A leucine on a helix of the target, a DUF721 domain-containing protein from Betaproteobacteria, lay at the heart of the hydrophobic patch covered by a 77-residue minibinder. Every structure and effect on binding described here was computed, so each is a plausible estimate rather than a measurement.

Target sequence: MTPPPKQQAHTRPLSEALGANAMLGNLLERLRESEARLRCVRQVLPPAMRAHVRGGVLDEEGWNLLVPNSAVAAKLRQCLPLIEQVLLEDGWRRVALRVKVQAPER

Starting binder: SLKEILEEVLEKTKSMTYAEQYRYALDLIEDLKPRLAEKEREGDEGEAEGIRELLKLLRAFAREARERAIAEARAAN

Structure prediction before any mutation:
């Protein structure tokens, strides 16, 4: 299965450019990209770590990788060079990787 | 998931009138509010941020749908 295509601009008729429907579509595409990138990242994570790493917000400036505590964050930061390498090899454009500690679900 | 919600919204609204879109958006907003409150109480800020962004966009979507429904009603008279 090929990765999703890179983000590309959509154009609509001049009277309807960038309406609320287009913004919902943009959010959906960013969520799909985050999930696809996360699948790629999980291939290089130790199995015990995979369940603890979630994909967060993706924007033009970067992508958040969400973890439950600072111990997992430190381990994930050690993996970042390999994570960046595997994402580039799989065809994803380069974005900054940001590790963020978030509370886990109960 | 938010992705599944967005996929459903975009697919279902393709066949709706603007008045139907308005009601659909309002109903979904009301369904999402308690989910947001739950995620905020749990401290799941990643999920909460996603729901907040979706709510903001759904409110704009509802506003546009209402305006277009009114415009259609005026044009028909």
């Amino acid at each position: 299965m090929t990765p999703p295509p890179k983000q590309q601009a959509h154009t609509r008729p001049l009277s309807e450019a960038l309406g609320a429907n287009a913004m919902l579509g943009n959010l959906l595409e960013r969520l799909r990209e985050s999930e696809a990138r996360l699948r790629c990242v999980r291939q290089v994570l130790p199995p015990a770590m995979r369940a603890h790493v979630r994909g967060g917000v993706l924007d033009e400036e970067g992508w958040n990788l969400l973890v439950p505590n600072s111990a997992v964050a430190a381990k994930l930061r050690q993996c970042l060079p390999l994570i960046e390498q595997v994402l580039l090899e799989d065809g994803w454009r380069r974005v900054a990787l940001r590790v963020k500690v978030q509370a886990p679900e109960r | 998931s938010l992705k599944e919600i967005l996929e459903e919204v975009l697919e279902k609204t393709k066949s709706m009138t603007y008045a139907e879109q308005y009601r659909y958006a309002l109903d979904l907003i009301e369904d999402l509010k308690p989910r947001l409150a739950e995620k905020e109480r749990e401290g799941d800020e990643g999920e909460a941020e996603g729901i907040r962004e979706l709510l903001k966009l759904l409110r704009a979507f509802a506003r546009e749908a209402r305006e277009r429904a009114i415009a259609e009603a005026r044009a028909a008279n």

That leucine was the target's Leu24, which formed a nonpolar stripe with Leu27, Leu28 and Leu31. The binder met it with Leu2, Leu6 and Leu10 from helix 1 and Leu57 and Phe61 from helix 3. At the edges, the binder's Lys3, Glu7 and Glu53 formed salt bridges with the target's Glu35, Arg32 and Arg30, respectively. Each mutant was built on the running best, initially this design, and only swaps in improved mutants were carried forward.

The first mutant, with aspartate in place of Glu45, was predicted to bind with about unchanged tightness. This helix 3 residue had only grazed the target's Gln102, and the shorter acid merely brushed Val101 and Gln102. The binder's neighbouring Asp44 lost its salt bridge to target Arg54 at no evident cost.

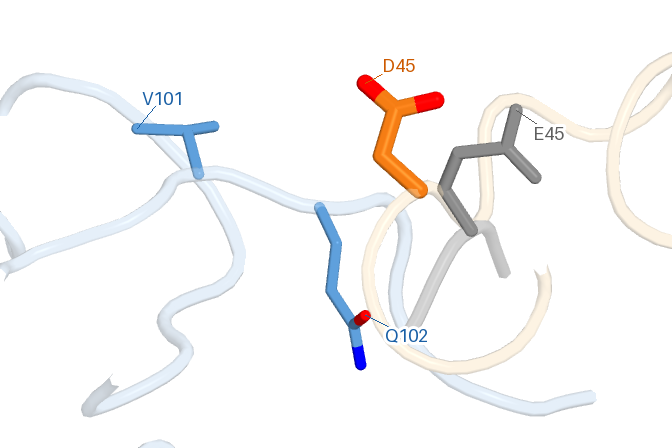
Aspartate (orange) in place of binder Glu45 (gray), with target Val101 and Gln102 in blue. Throughout, dashed lines are the polar contacts of just the one model drawn; the text counts only contacts that most of the models share.

Tyrosine in place of Leu10, with valine in place of Leu54, appeared to impair predicted binding severely. Leu10 had rested against target Leu24 and Leu28, while Leu54 on helix 3 skimmed target Leu24 and Leu27. The mutant could not be placed reliably. A bulky ring may have crowded the stripe, or valine may have left a gap.

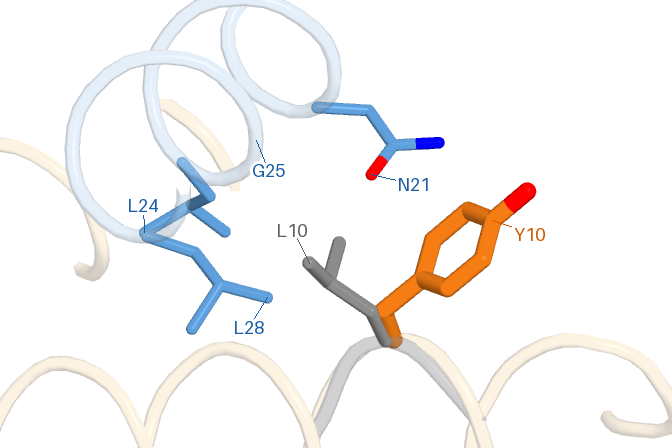
Tyrosine in place of binder Leu10, near target Asn21, Leu24 and Leu28.

Given glutamate in place of Asp44 and lysine in place of Glu45, the binder was expected to bind far less readily. Asp44, in the loop before helix 3, had paired with target Arg54, and Glu45 had hardly reached the target. No dependable complex emerged. Since the first mutant had shed that salt bridge harmlessly, its loss alone seemed a poor explanation.

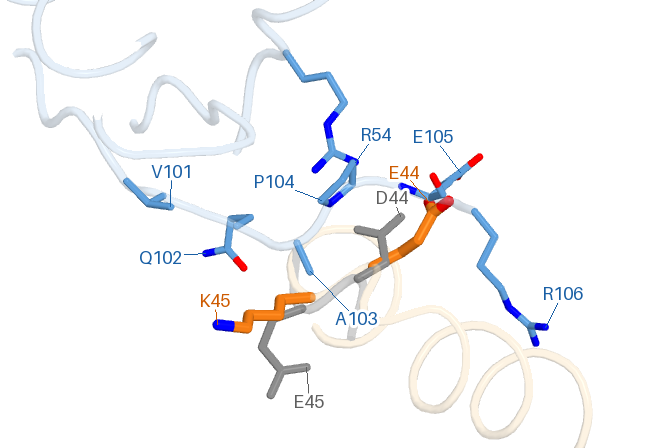
Glutamate and lysine in place of binder Asp44 and Glu45, near target Arg54, Gln102 and Glu105.

Tyrosine in place of Phe61 and isoleucine in place of Glu64 made computed binding much weaker. On helix 3, Phe61 had covered target Ala20, Asn21 and Leu24, and Glu64 had hydrogen-bonded to the backbone of that alanine. The mutant's position was uncertain. An isoleucine side chain cannot make such a bond, though the tyrosine hydroxyl may also have been hard to bury.

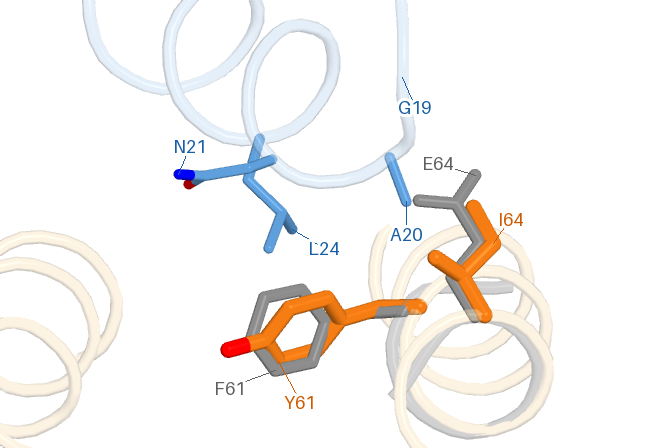
Tyrosine and isoleucine in place of binder Phe61 and Glu64, near target Ala20, Asn21 and Leu24.

Carrying tyrosine in place of Leu57 and glutamate in place of Phe61, the binder was predicted to bind far worse than the running best. Leu57 had lain against target Met23, Leu24 and Leu27, one helical turn from Phe61. No convincing arrangement remained, perhaps because a charge and a larger polar ring now faced a greasy surface.

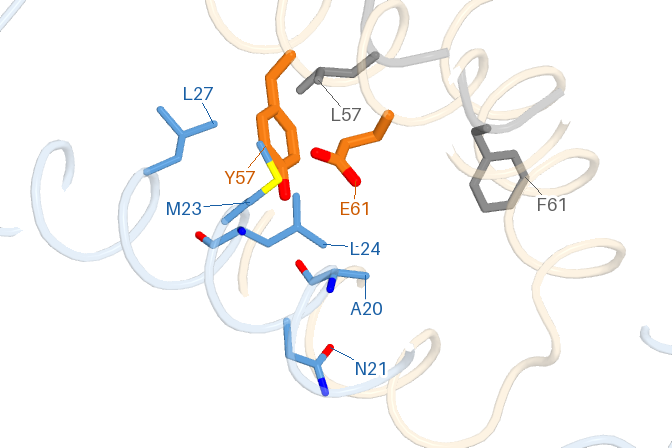
Tyrosine and glutamate in place of binder Leu57 and Phe61, near target Ala20, Met23, Leu24 and Leu27.

Valine in place of Lys39 was computed to be affinity-reducing. This helix 2 lysine had made no lasting contact with the target, and the mutant's placement was doubtful, so contacts did not explain the result. Valine's modest tendency to form helices may have mattered.

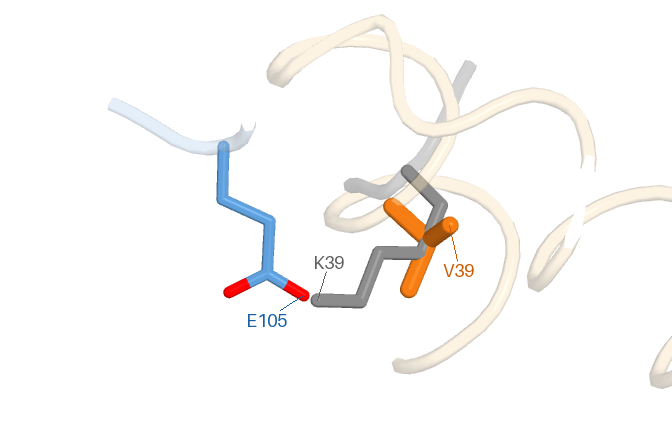
Valine in place of binder Lys39, with target Glu105.

The sequence containing methionine in place of Val9 and asparagine in place of Leu10 was modelled as binding much more loosely. On helix 1, Val9 had just reached target Leu24, whereas Leu10 had sat against both Leu24 and Leu28. The complex became uncertain, plausibly because a polar amide is a poor partner for leucines, although methionine's share was unknown.

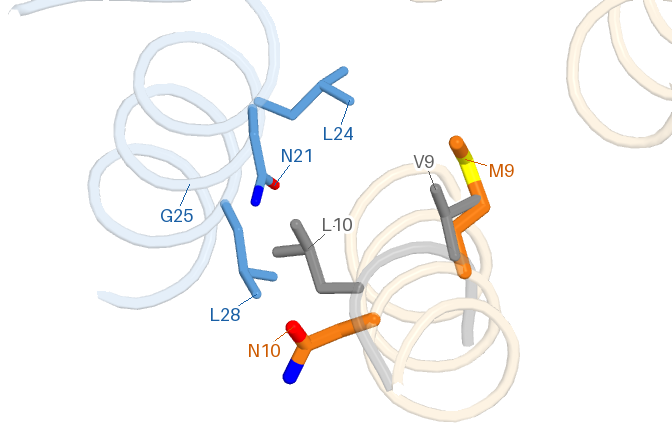
Methionine and asparagine in place of binder Val9 and Leu10, near target Leu24 and Leu28.

Isoleucine in place of Glu53 appeared to have little effect on predicted binding. This helix 3 position lost its salt bridge to target Arg30 but still leaned on target Leu27. Nonpolar contact therefore seemed able to stand in for the charge pair.

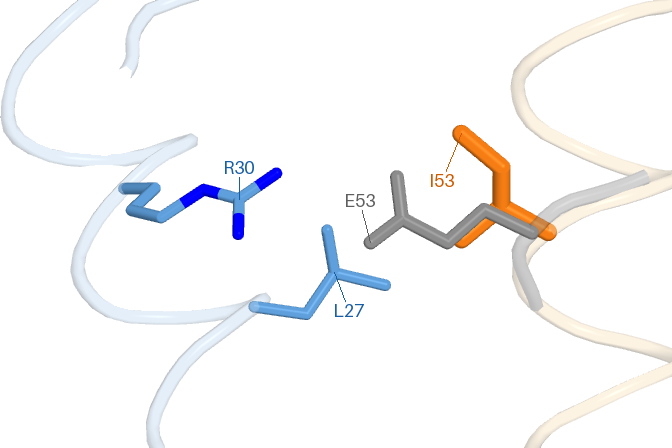
Isoleucine in place of binder Glu53, beside target Leu27 and Arg30.

With isoleucine in place of Leu6, the binder was expected to bind more readily, and this mutant became the running best. Both side chains nestled among target Leu24, Leu27 and Leu28. The unchanged partners left the gain unexplained, though the different branching may have fitted these surroundings better.

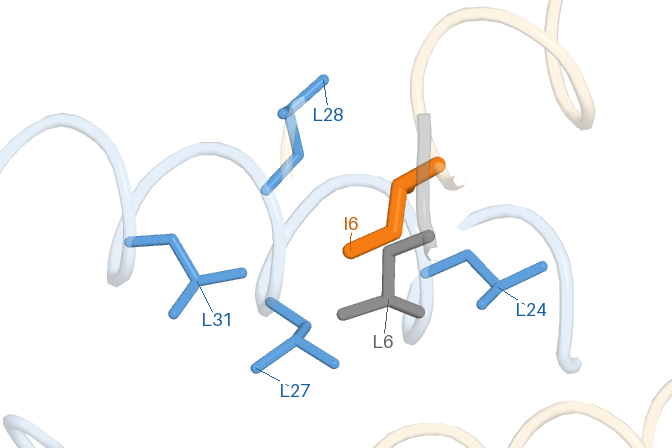
Isoleucine in place of binder Leu6, among target Leu24, Leu27, Leu28 and Leu31.

Tyrosine in place of Arg41 and asparagine in place of Glu42 made modelled binding weaker. Both original helix 2 residues had brushed target Arg106, and neither replacement kept a steady contact. Such faint contacts explained little, and the loss of two helix-friendly residues may have counted for more.

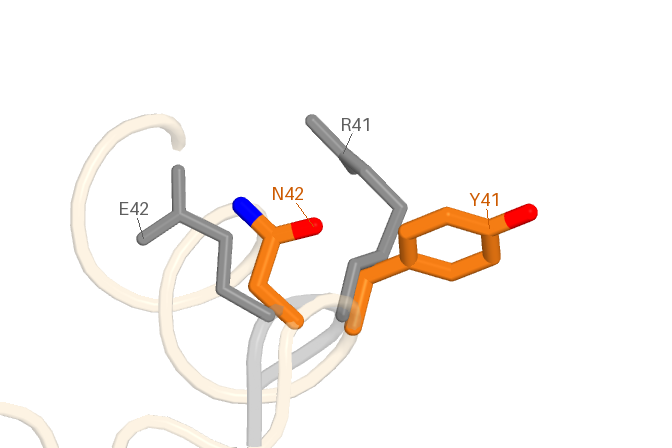
Tyrosine and asparagine in place of binder Arg41 and Glu42.

Carrying alanine in place of Glu53, the binder was predicted to bind worse than the running best. Alanine reached neither Leu27 nor Arg30 of the target, and added packing between binder Lys3 and target Glu35 did not compensate. Set beside the tolerated isoleucine, this suggested that contact with Leu27 was worth keeping.

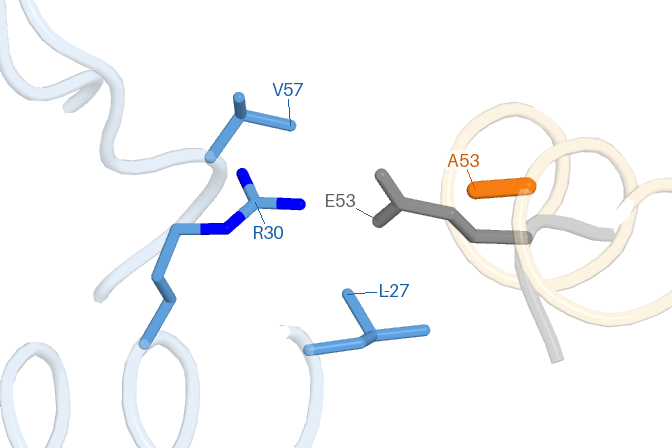
Alanine in place of binder Glu53, near target Leu27, Arg30 and Val57.

Asparagine in place of both Lys3 and Glu64 was computed to be strongly affinity-reducing. Lys3 had stretched along target Leu28, Leu31 and Arg32 and paired with Glu35, while Glu64 had held the backbone of target Ala20. The mutant found no reliable seat. Short, neutral amides may have loosened both ends of the helical interface.

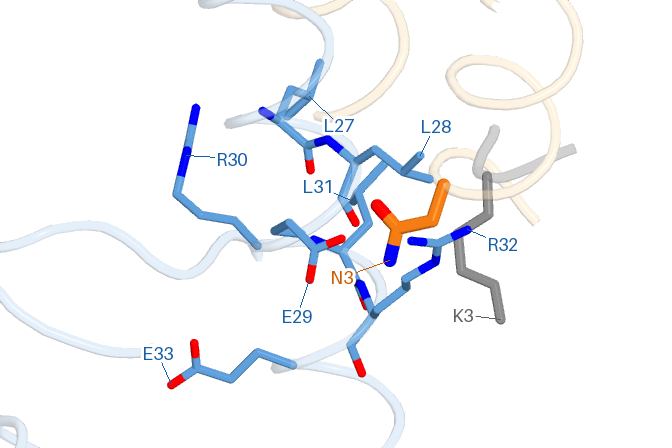
Asparagine in place of binder Lys3, near target Leu28, Leu31 and Arg32.

The sequence containing tyrosine in place of Glu64 was predicted to bind far more loosely. Its placement was unclear, but this time the position had been changed alone. Glutamate's hydrogen bond to the backbone of target Ala20 probably served as an anchor that a bulky phenol could not reproduce.

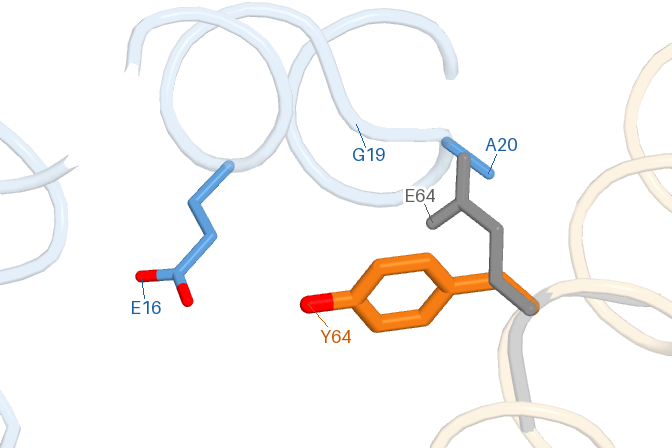
Tyrosine in place of binder Glu64, near target Glu16, Gly19 and Ala20.

Histidine in place of Glu53 appeared to impair computed binding greatly. Glutamate had engaged target Leu27 and Arg30, and the mutant gave no trustworthy complex. Histidine perhaps offered neither glutamate's charge nor isoleucine's greasy surface, though the contacts did not explain why the loss exceeded that with alanine.

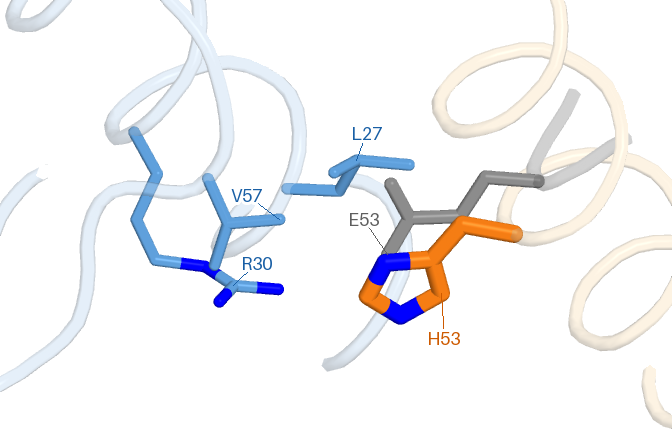
Histidine in place of binder Glu53, near target Leu27, Arg30 and Val57.

Given phenylalanine in place of Val9 and aspartate in place of Gly46, the binder was expected to bind more readily, and both swaps entered the running best. Phenylalanine settled against target Leu24, which valine had only grazed. Gly46, early in helix 3, had scarcely met target Leu66. Aspartate there lay against the target's strand residues Gly56, Val57 and Leu66, hydrogen-bonded to Asn64 and the Val57 backbone, and used its own backbone to bond with Gln102. Binder Glu49 lost its contact with target Val57. Either swap, or both, could have supplied the gain.

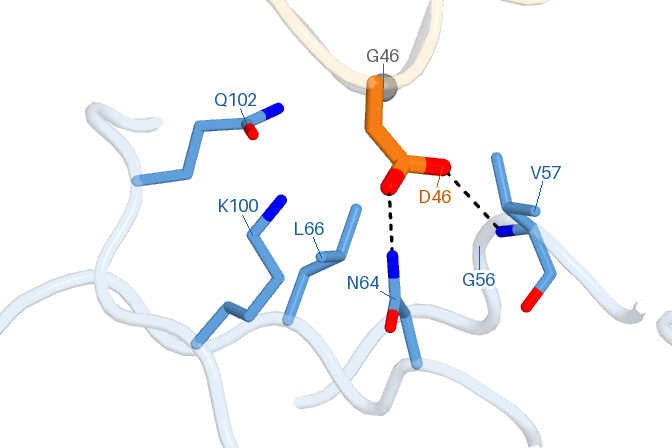
Aspartate in place of binder Gly46, near target Gly56, Val57, Asn64, Leu66 and Gln102.

Glutamine in place of Asp46 made predicted binding weaker. It kept only the contact with target Leu66 and lost the hydrogen bonds. Relief of a close approach between like charges, binder Asp44 and target Glu105, did not make up for this. The short carboxylate seemed better shaped for the donors on the target's strands.

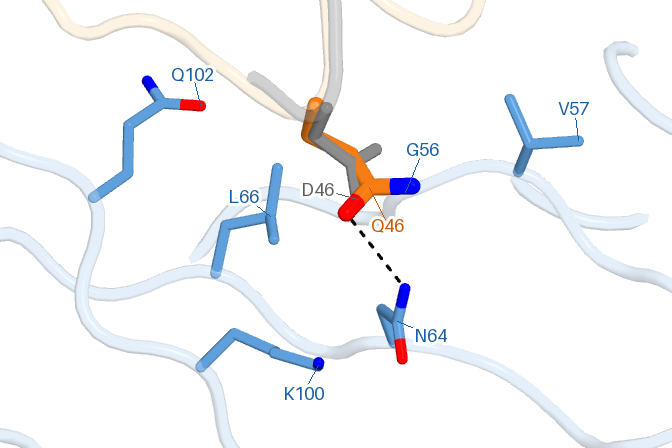
Glutamine in place of binder Asp46, near target Val57, Asn64, Leu66 and Gln102.

Carrying lysine in place of Glu7 and asparagine in place of Asp44, the binder was modelled as binding far worse than the running best. On helix 1, Glu7 had rested on target Leu28 and paired with Arg32, whereas lysine only skimmed Leu28. Asparagine still touched target Gln102 but lost aspartate's hydrogen bond to it and the salt bridge to target Arg54. The binder shifted, its Asp46 leaving target Gly56 and its Glu64 meeting target Leu18. Repulsion between lysine and Arg32 was a likely contributor, though it was not tested alone.

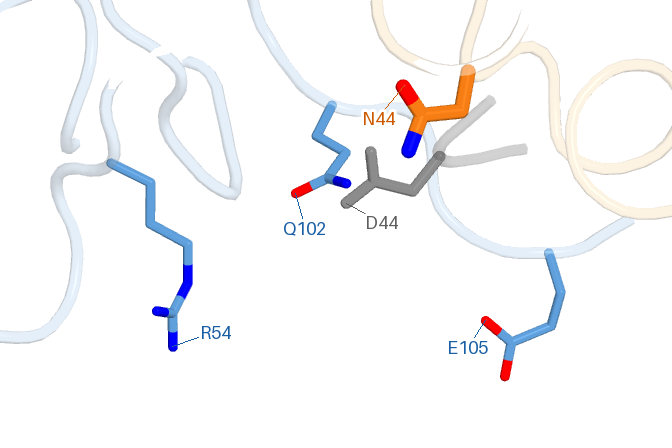
Asparagine in place of binder Asp44, near target Arg54, Gln102 and Glu105.

Leucine in place of Ile6, with glycine in place of Leu57, was computed to be affinity-enhancing, and the mutant became the running best. The restored leucine kept the same target partners, Leu24, Leu27 and Leu28. Glycine gave up most of Leu57's packing, yet the binder's Lys56, Ala60 and Leu2 now met target Met23, Ala20 and Leu31, respectively. Removing bulk may have let the helices sit closer. Leucine had earlier trailed isoleucine at position 6, which hinted at glycine's role, but glycine was never tried alone.

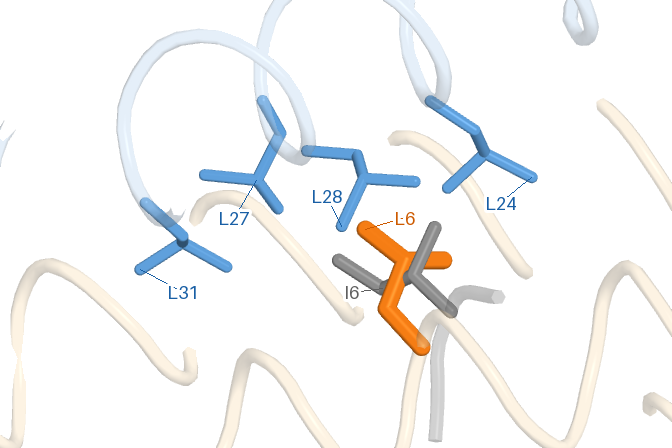
Leucine in place of binder Ile6, among target Leu24, Leu27, Leu28 and Leu31.

The sequence containing arginine in place of Glu42 and tryptophan in place of Glu53 was predicted to bind about as tightly as before, so neither swap was kept. Arginine removed a like-charge approach to target Glu105 but only brushed Ala103 and Pro104. Tryptophan covered target Leu27 and Val57 while giving up the bridge to Arg30. Binder Glu47 paired with target Arg54 but also neared Glu105, and binder Asp44 lost its hydrogen bond to target Gln102. Gains and losses seemingly cancelled.

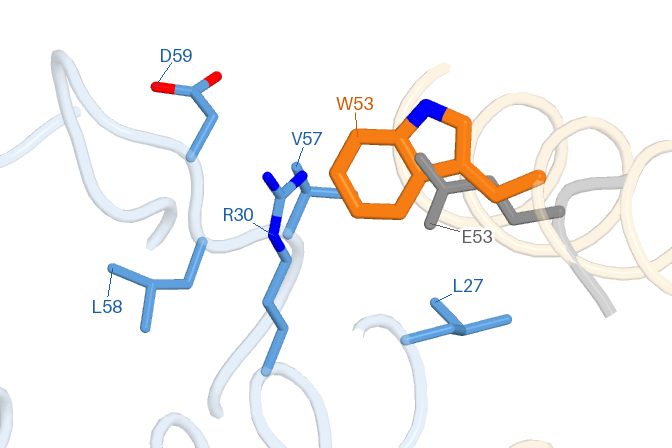
Tryptophan in place of binder Glu53, near target Leu27, Arg30 and Val57.

The best design overall thus carried phenylalanine in place of Val9, aspartate in place of Gly46 and glycine in place of Leu57. It was predicted to bind far better than the start, with a confidently modelled interface.

Final binder: SLKEILEEFLEKTKSMTYAEQYRYALDLIEDLKPRLAEKEREGDEDEAEGIRELLKGLRAFAREARERAIAEARAAN

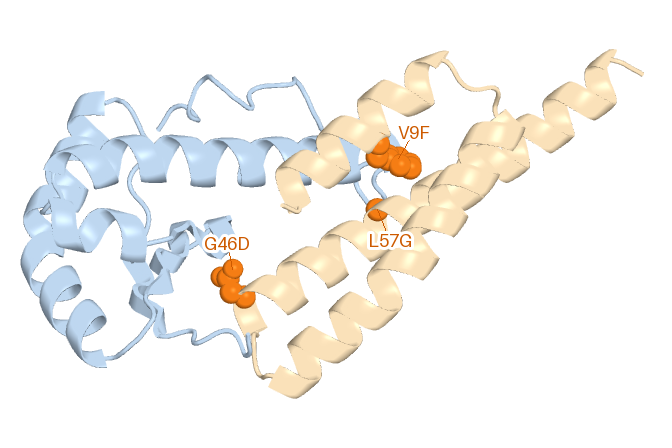
The final complex, with the target pale blue, the binder pale orange and the side chains that differ from the start as orange spheres.

Taken together, the predictions favored a nonpolar face against the target's leucine stripe, built from binder Leu2, leucine or isoleucine at 6, Phe9, Leu10 and Phe61. More bulk was not always preferred, since the best design had glycine at 57, with Lys56 and Ala60 touching the target on either side. Binder position 53 accepted glutamate, isoleucine or, in a paired swap, tryptophan, all of which reached target Leu27.

Around that face, the predictions favored well-placed polar anchors: a short acid at binder position 46 for the target's Val57 backbone and Asn64, glutamate at 64 for the target's Ala20 backbone, and binder Lys3 and Glu7 opposite target Glu35 and Arg32. They disfavored alanine or histidine at binder position 53, glutamine at 46, tyrosine at 64 and valine at 39. On the less certain evidence of paired swaps, they also argued against polar groups at 10 and 61, replacing Asp44, and removing or reversing the charges at 3 and 7.